Antibody Fv mutants against a Bacteroidota ACB domain-containing protein

The starting design was an antibody Fv set against a largely helical face of an ACB domain-containing protein from Bacteroidota. Its heavy chain (HC) supplied most of the hydrophobic packing, while its light chain (LC) made mainly polar contacts. All structures and outcomes here were computed, with the predicted interface scored in place of any measurement.

Target sequence: MDKKVLHKEFEDAFRRVSNSSQEFPPDVLLQFYALYKQATQKNTFSHNEGEHELVSAFKINALLQVKGMTEDEAMEAYVEAAKKYL

Starting design: VH: EVQLLESGGGLVQPGGSLRLSCAASGFTFGLDLMSWVRQAPGKGLEWVSSIITLDGDAYYADSVKGRFTISRDNSKNTLYLQMNSLRAEDTAVYYCARKQFLGVGSESNGRVWGQGTTVTVSS VL: QAVLTQPASLSASPGASASLTCTLRSGVSVGDFDIYWYQQKPGSPPQYLLRYDSDSDKQQGSGVPSRFSGSKDASANAGILLISGLQSEDEADYYCMIQHGMTAVFGGGTKLTVL

This is the structural model for those sequences.
């Protein structure tokens, strides 16, 4: 797939997911979050001691599930997840 | 009921600093995009900054980059805007606003604005 | 050049319709963005009205009457807010907004007068 077309499709998918009124299950939300972070290479977490609420372990696990994907692979996976869940 | 309450506005001299707060109630910070939007007297709305509350990733308008820092404390359910090197053109009412980041909950229920806090930058 | 351009003012009669435009700058296509609309009355914060991308992908704000609707005019590169059956309480400032990723930009606003 042409990178320009992929990036456009990713931006469109992100927009639609962000504006969806659906209530996605928590694991689906974390999948979108992890893929977005991998696709944009924005892995800097604000460290706030005591802020690792009950979702900290699920967040780390979701990021591990996508570790090793290239940015383009994560964009493709995001677009496919959007097709599946929207 | 979701509510946002801004505070910390006031009169400050050019070059000074001020920290705004936004206390949230009726929801707990999660995968939210929290924002500051300002309105100069008699002028329109201007987006200032946004933050993803889960991980702290922050985004800024060009007019404030390097001078303003958005942050949050999830344990206090509070959003902050640290404003440094203030200029006369920063004079405005500052609104805190919420948007759902990944579509959790209704879009209409997640688009709440506070009442604003006034910042005046004047000699 | 401003990314979003709105006329500064617009007047219309009670019971008539008002068509408020939000024109995107050359090189920024209206087809690529949701167009968000906000109403602001004096002394109050802005209130979300609606979002429009297409007839199959739009959203009305909670409690916003159906006489407020959105559309796009691709040939004018503009988002449009239509207010039908105008009432005196519709007199307000109206702002459009677009988001790109995590950033946003507002139009300059239109003051709607109902007379």
């Amino acid at each position: 797939m042409d990178k320009k077309v992929l990036h456009k499709e990713f931006e469109d998918a992100f927009r639609r997911v962000s504006n969806s009124s659906q209530e996605f299950p928590p694991d689906v939300l974390l999948q979108f979050y992890a893929l977005y972070k991998q696709a944009t290479q924005k892995n800097t977490f604000s460290h706030n001691e005591g802020e690792h609420e009950l979702v900290s372990a699920f967040k780390i696990n979701a990021l591990l599930q996508v570790k090793g994907m290239t940015e383009d692979e994560a964009m493709e996976a995001y677009v496919e997840a959007a097709k599946k869940y929207l | 009921e979701v509510q946002l309450l801004e505070s910390g506005g006031g009169l400050v001299q050019p070059g000074g600093s001020l920290r705004l707060s936004c206390a949230a109630s009726g929801f707990t910070f999660g995968l939210d995009l929290m924002s500051w939007v300002r309105q100069a007297p008699g002028k329109g709305l201007e987006w200032v900054s946004s933050i993803i509350t889960l991980d702290g990733d922050a985004y800024y308008a060009d007019s404030v980059k390097g001078r303003f820092t958005i942050s949050r404390d999830n344990s206090k359910n509070t959003l902050y805007l640290q404003m440094n090197s203030l200029r006369a053109e920063d004079t405005a009412v500052y609104y805190c606003a919420r948007k759902q980041f990944l579509g959790v909950g209704s879009e209409s229920n997640g688009r709440v604005w506070g009442q604003g806090t006034t910042v005046t930058v004047s000699s | 050049q401003a990314v979003l351009t709105q006329p500064a003012s617009l007047s219309a009669s009670p019971g008539a319709s008002a068509s408020l435009t939000c024109t995107l700058r050359s090189g920024v296509s209206v087809g690529d963005f949701d167009i968000y609309w906000y109403q602001q009355k004096p002394g109050s914060p802005p209130q979300y009205l609606l979002r429009y991308d297409s007839d199959s992908d739009k959203q009305q704000g909670s409690g916003v009457p159906s006489r407020f609707s959105g559309s796009k005019d691709a040939s004018a590169n503009a988002g449009i807010l239509l207010i039908s059956g105008l009432q005196s309480e519709d007199e307000a400032d109206y702002y459009c907004m677009i988001q790109h990723g995590m950033t946003a930009v507002f139009g300059g606003g239109t003051k709607l007068t109902v007379l």

Numbering is sequential along each chain, and residues without an HC or LC label belong to the target. HC Leu31, HC Leu102 and HC Val104 gathered around target Leu29, and HC Phe101 lay against Phe14. Acidic side chains met the target's basic ones: HC Asp55 and HC Asp57 paired with Lys37, LC Asp32 with Lys8, and LC Asp34 and LC Asp53 with Arg15. Both chains hydrogen-bonded to Asn19.

HC Arg111Leu raised predicted affinity sharply, and this mutant became the incumbent, the design on which further mutations were made. The CDR-H3 arginine had only grazed target Asn19, and the leucine made no lasting contact. Nearby, HC Asn109 now packed against Asn19 and hydrogen-bonded to its backbone, so the benefit was probably indirect, through the way the loop settled.

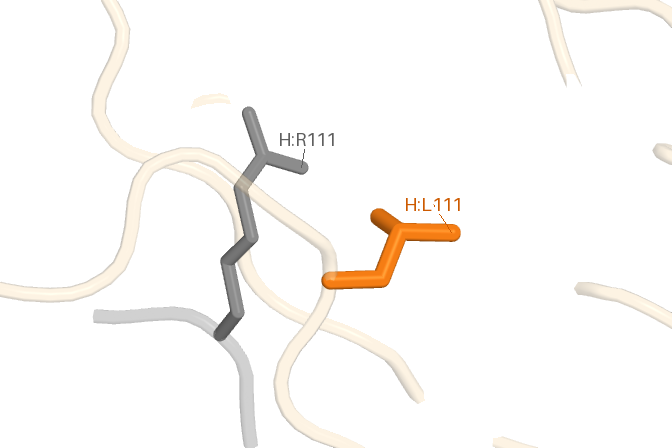
HC Arg111Leu with the old binder laid onto the new pose, old side chain gray and new orange; target residues, blue in close-ups, are too distant to be drawn here. Dashes in these pictures mark polar contacts in a single prediction; a bond that most other predictions lack is treated as absent in the text.

HC Val104Ile was predicted to be tolerated, and the incumbent stayed. The extra carbon turned a glancing contact between CDR-H3 and target Leu29 into fuller packing, and the loop gained backbone hydrogen bonds with Val17 and Gln22. The contacts did not explain why this brought no advantage.

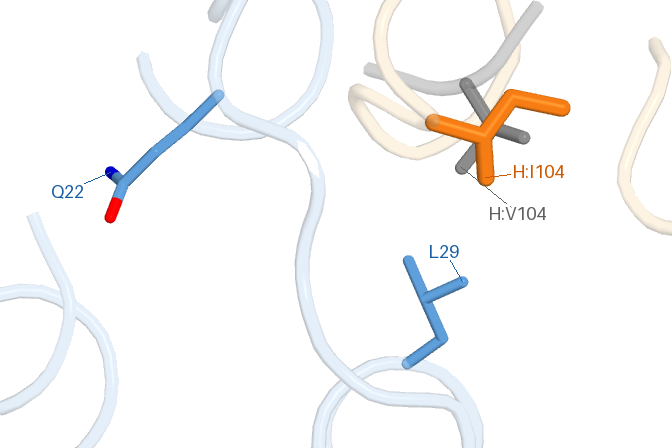
HC Val104Ile beside target Gln22 and Leu29.

With HC Gly103Tyr + LC Asp32Ser, predicted affinity fell. The tyrosine added bulk to CDR-H3 but only brushed target Leu29. In CDR-L1, the serine kept the backbone hydrogen bond to Arg15 and lost the aspartate's salt bridge with Lys8. Either mutation could have been responsible.

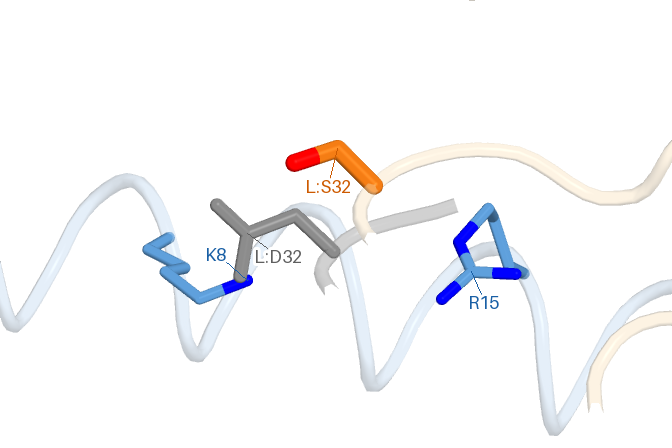
LC Asp32Ser with target Lys8 and Arg15.

HC Asp55Glu + HC Leu102Ile left predicted affinity about level and was not kept. The longer acid in CDR-H2 switched its salt bridge from target Lys37 to Lys59 and gave up a hydrogen bond to Tyr33. The isoleucine in CDR-H3 extended the packing on Phe32 and Tyr33 to Val17, Phe24 and Leu29. Gains and losses may have cancelled.

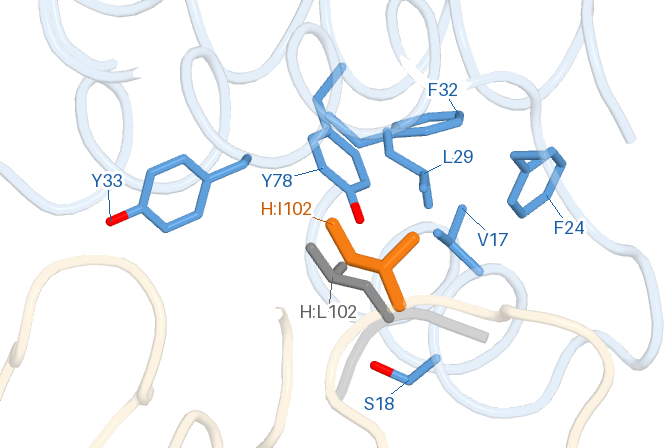
HC Leu102Ile among target Val17, Phe24, Leu29, Phe32 and Tyr33.

LC Arg51His + LC His100Ala was predicted to be severely damaging. The framework arginine had rested against target Asn19, whereas the CDR-L3 histidine had no consistent target contact. The mutant could not be placed reliably on the target, so its contacts are unknown. Lost packing at Asn19 and lost internal support for the loops are both possible causes.

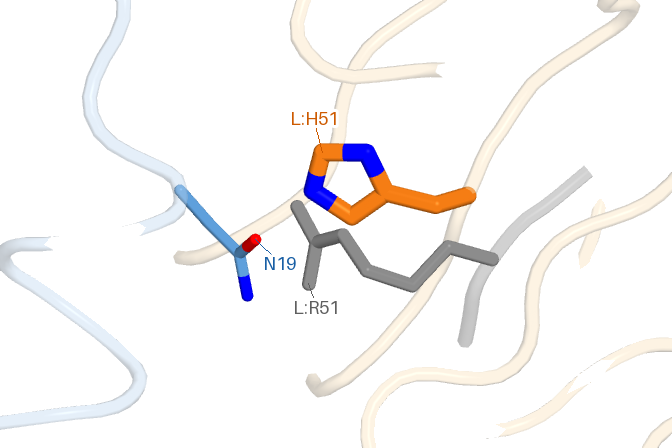
LC Arg51His with target Asn19.

HC Ser106Ala + LC Met102Glu was predicted to be advantageous, and both mutations were carried forward. The CDR-L3 methionine had lain against target Phe14 and Tyr36. Glutamate kept the Tyr36 packing, hydrogen-bonded to that tyrosine and formed a salt bridge with Lys42. HC position 106 stayed off the target in both forms, which makes the glutamate the likelier contributor, although neither mutation was tested alone.

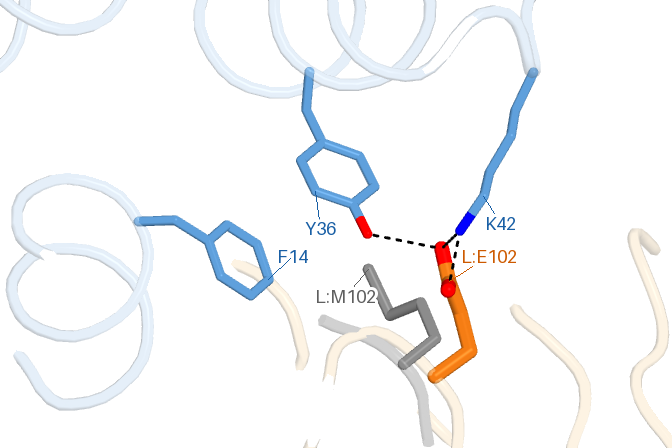
LC Met102Glu with target Phe14, Tyr36 and Lys42.

For HC Gly103Trp, predicted affinity was lower than the incumbent's. Glycine had made a backbone-to-backbone hydrogen bond with target Val17. Tryptophan lost it and merely skimmed Val17, Ser18 and Ser20, while HC Gln100 lost its bond to the Ser20 backbone. Together with the earlier tyrosine mutant, this suggests that a large ring here hinders the loop's close approach.

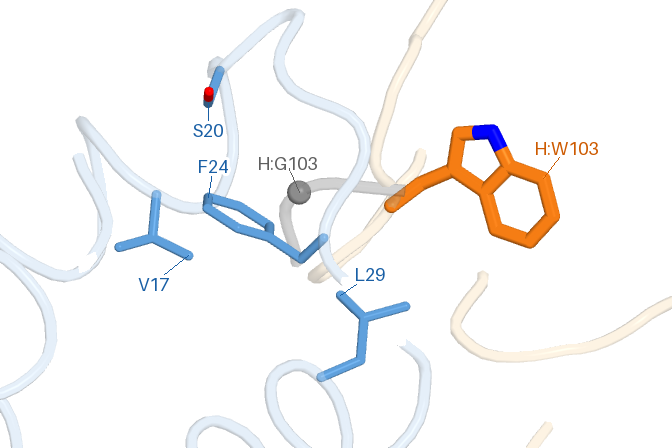
HC Gly103Trp with target Val17, Ser20, Phe24 and Leu29.

HC Leu31Phe + HC Tyr59Phe made little difference to predicted affinity and was set aside. In CDR-H1, the new ring kept contact with target Leu29 and exchanged Tyr33 for Leu30. In CDR-H2, phenylalanine leaned on Lys42 as tyrosine had, suggesting that the hydroxyl mattered little.

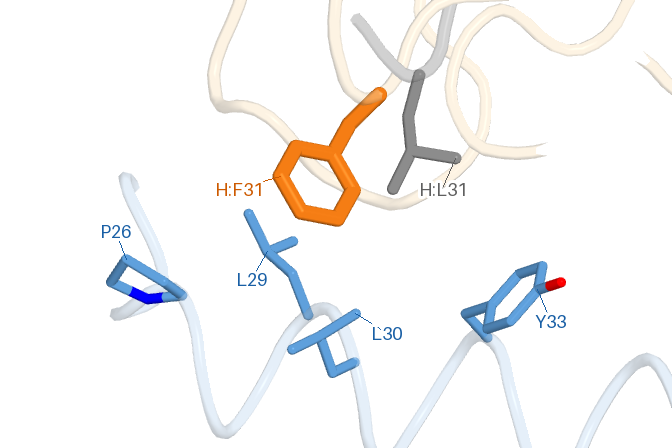
HC Leu31Phe near target Pro26, Leu29, Leu30 and Tyr33.

HC Gln100Arg was predicted to be tolerated but did not displace the incumbent. Both CDR-H3 side chains hydrogen-bonded to the backbone of target Ser18 and Ser20, though arginine lost the packing against Ser18. Donating hydrogen bonds appeared to matter more here than charge.

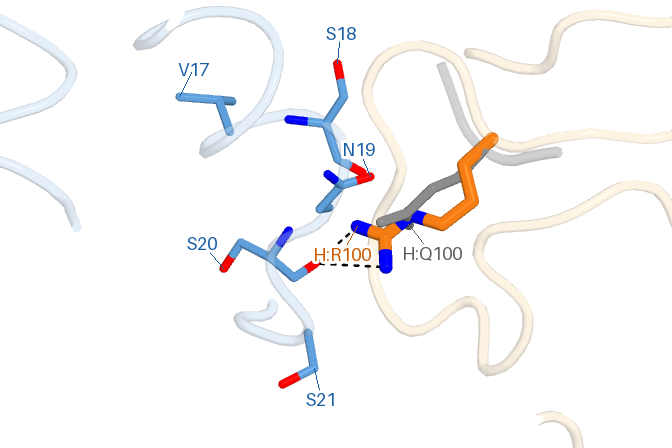
HC Gln100Arg alongside target Val17 through Ser21.

LC Asp34Asn lowered predicted affinity. The CDR-L1 aspartate had formed a salt bridge with target Arg15 and a hydrogen bond to Asn19, and the asparagine made only faint contact with either. Since the two side chains are nearly the same size, the negative charge was probably what mattered.

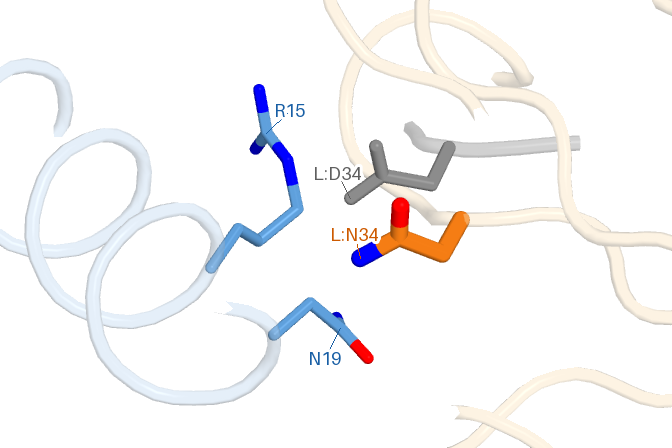
LC Asp34Asn with target Arg15 and Asn19.

With HC Asp57His + LC Tyr36His, predicted affinity fell steeply. The CDR-H2 aspartate had paired with target Lys37, and the CDR-L1 tyrosine had hydrogen-bonded to Asn19. Histidine offers neither the former's negative charge nor the latter's reach. No dependable model of the complex emerged, however, and the loss could not be assigned to either site.

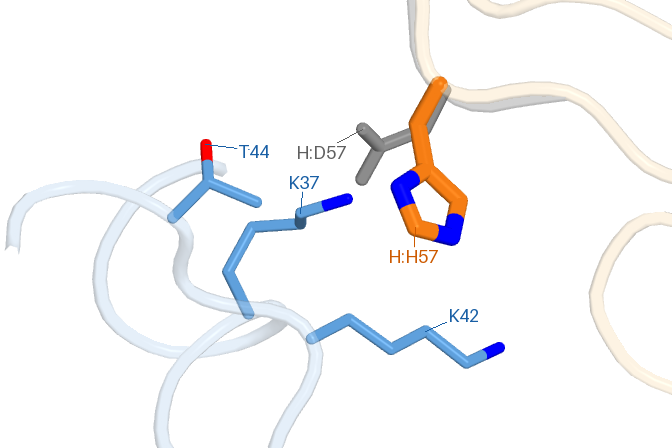
HC Asp57His, with the mutant laid onto the earlier design's pose, near target Lys37, Lys42 and Thr44.

HC Val104His left predicted affinity essentially unchanged and was not adopted. Histidine lay against target Leu29, as valine and isoleucine had, so this position seemed to accept quite different side chains. Framework HC Arg72 also came close to the like-charged Lys59, without an evident net cost.

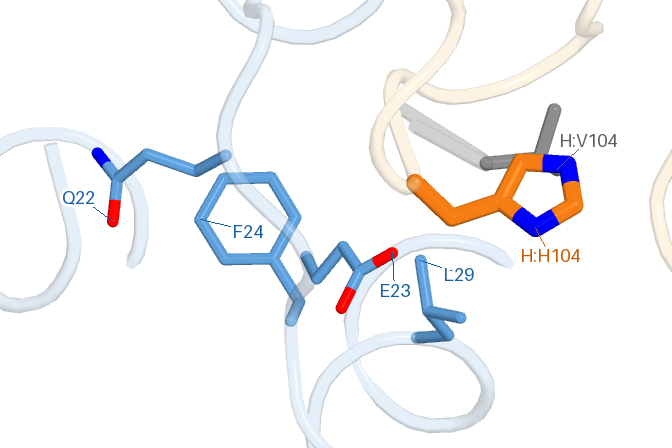
HC Val104His with target Gln22, Glu23, Phe24 and Leu29.

With HC Gly105Ala + LC Gly101Tyr, predicted affinity rose, giving a new incumbent. The CDR-L3 glycine had scarcely reached target Phe14 and Tyr36. Tyrosine spread across Phe10, Glu11, Phe14, Tyr36 and Thr40 and hydrogen-bonded to Glu11, apparently filling unused space against the helices. In CDR-H3, alanine traded a backbone hydrogen bond with Gln22 for packing against Glu23.

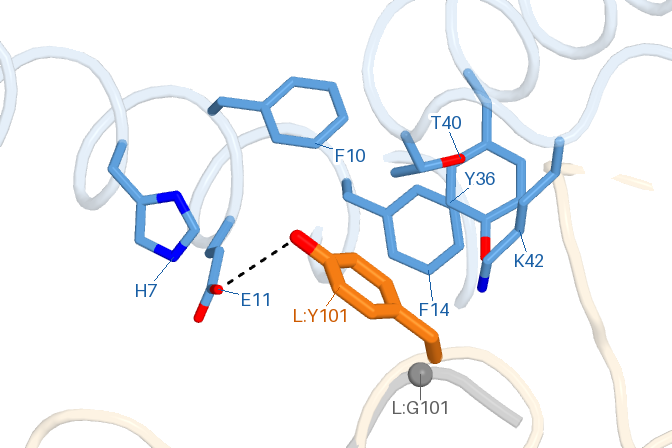
LC Gly101Tyr among target Phe10, Glu11, Phe14, Tyr36 and Thr40.

HC Ala105Gly + LC Tyr101Arg was predicted to be tolerated, and the incumbent was retained. Glycine recovered its backbone bond with target Gln22, while arginine replaced the tyrosine's broad packing with a salt bridge to Glu11. Because this mutant held level without the alanine, the preceding gain probably came from LC position 101, where either way of engaging Glu11 seemed to serve.

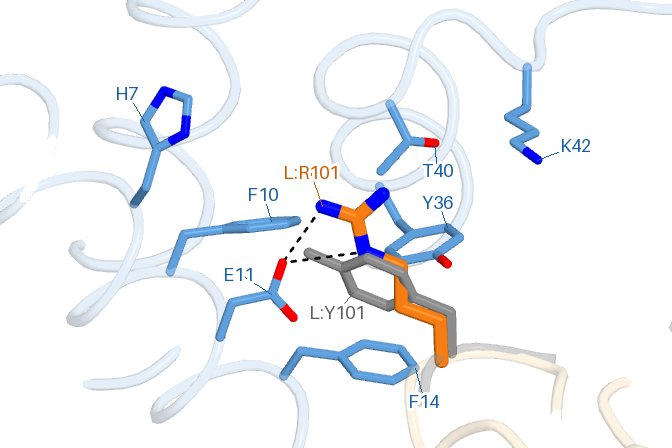
LC Tyr101Arg with target Phe10, Glu11, Phe14 and Tyr36.

LC Gly31Trp had no appreciable effect on predicted affinity and was not kept. Glycine had been at the fringe of target Lys8 and Arg15, and even tryptophan only grazed Arg15. Added bulk at this CDR-L1 site apparently found little to rest against.

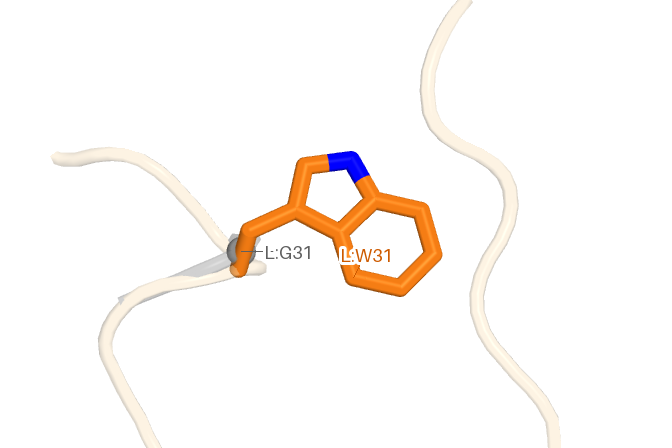
LC Gly31Trp, with no target residue near enough to be drawn.

For LC Asp32Trp + LC Glu102Trp, predicted affinity was far lower. The salt bridges with target Lys8 and Lys42 both disappeared, although the backbone bond to Arg15 survived and LC Trp102 packed against Phe14 and Tyr36, hydrogen-bonding to the latter. Some HC contacts also shifted. Aromatic surface seemed a poor substitute for charge pairing, though each mutation's share is unknown.

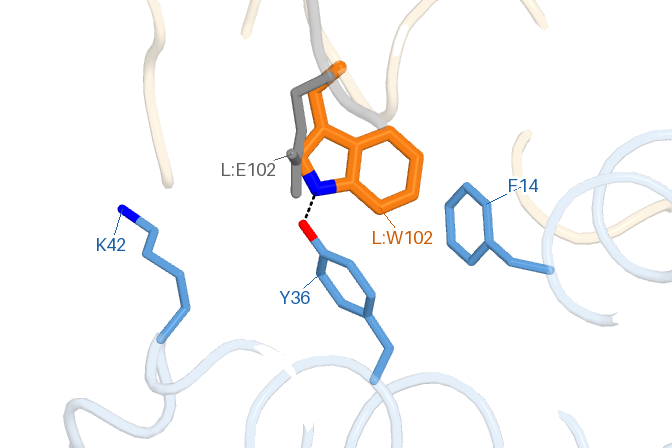
LC Glu102Trp with target Phe14, Tyr36 and Lys42.

HC Asn109Tyr was predicted to be damaging. Asparagine had packed against target Asn19 and hydrogen-bonded to its backbone, whereas tyrosine held no stable contact. HC Gln100 also lost its hold on Asn19 and Ser20. The small amide probably fitted a polar site that the ring could not use.

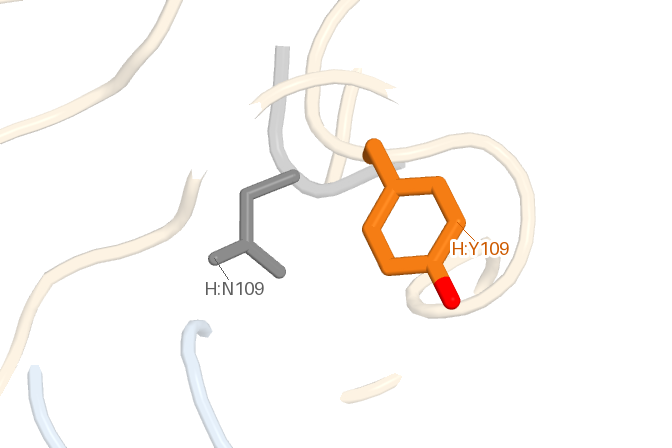
HC Asn109Tyr, with the old binder laid onto the new pose and no target residue near enough to be drawn.

HC Leu102Val + LC Tyr36Val reduced predicted affinity. The CDR-H3 leucine had contacted target Phe14, Tyr33 and Tyr36, with a backbone bond to Ser18, but the shorter valine packed only against Phe32. The LC valine lost the tyrosine's hydrogen bond to Asn19. Reduced reach at either position could account for the result.

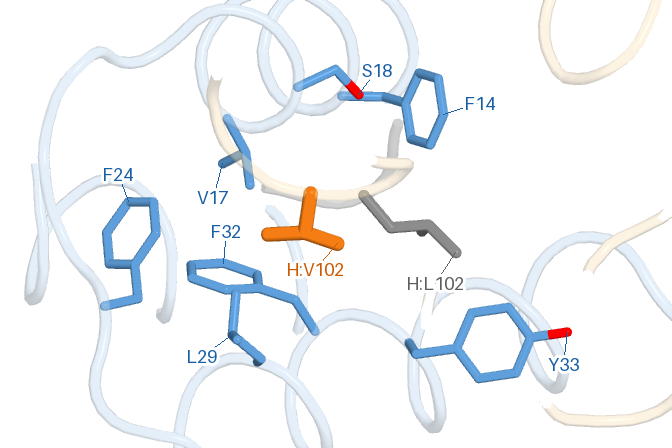
HC Leu102Val among target Phe14, Val17, Ser18, Phe32 and Tyr33.

The best design overall carried HC Gly105Ala + HC Ser106Ala + HC Arg111Leu + LC Gly101Tyr + LC Met102Glu. Its predicted affinity was far higher than the starting design's, and its interface was modelled with confidence.

Final design: VH: EVQLLESGGGLVQPGGSLRLSCAASGFTFGLDLMSWVRQAPGKGLEWVSSIITLDGDAYYADSVKGRFTISRDNSKNTLYLQMNSLRAEDTAVYYCARKQFLGVAAESNGLVWGQGTTVTVSS VL: QAVLTQPASLSASPGASASLTCTLRSGVSVGDFDIYWYQQKPGSPPQYLLRYDSDSDKQQGSGVPSRFSGSKDASANAGILLISGLQSEDEADYYCMIQHYETAVFGGGTKLTVL

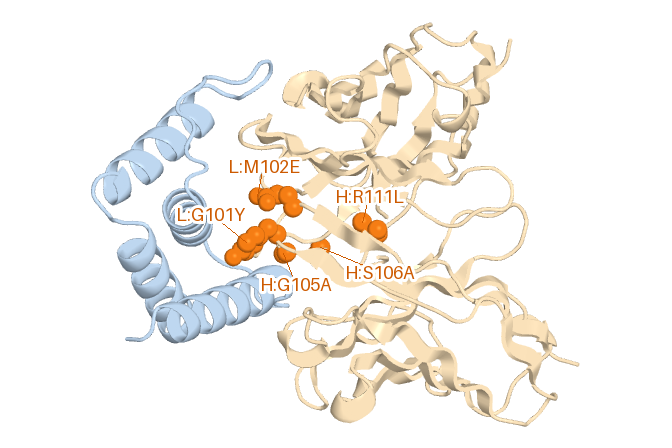
The whole final complex, with the target pale blue, the binder pale orange and the side chains that differ from the start as orange spheres.

For this target, the predictions favor a hydrophobic center flanked by acids. HC Leu31, HC Leu54, HC Phe101 and HC Leu102 covered target Phe14, Leu29, Tyr33 and Tyr36. Around them, LC Asp32 paired with Lys8, LC Asp34 and LC Asp53 with Arg15, HC Asp55 and HC Asp57 with Lys37, and LC Glu102 with Lys42. Among these acids, only LC Asp34 was tested alone.

The predictions also favor hydrogen-bonding side chains along target Ser18 to Ser20: asparagine at HC 109, glutamine or arginine at HC 100, and probably tyrosine at LC 36. They prefer leucine to arginine at HC 111, and a tyrosine or arginine at LC 101 that can reach Glu11. HC 104 and LC 31 allowed variation without gain. The changes to avoid are removing the paired acids, putting large rings at HC 103 or HC 109, and replacing LC Arg51 and LC His100 together.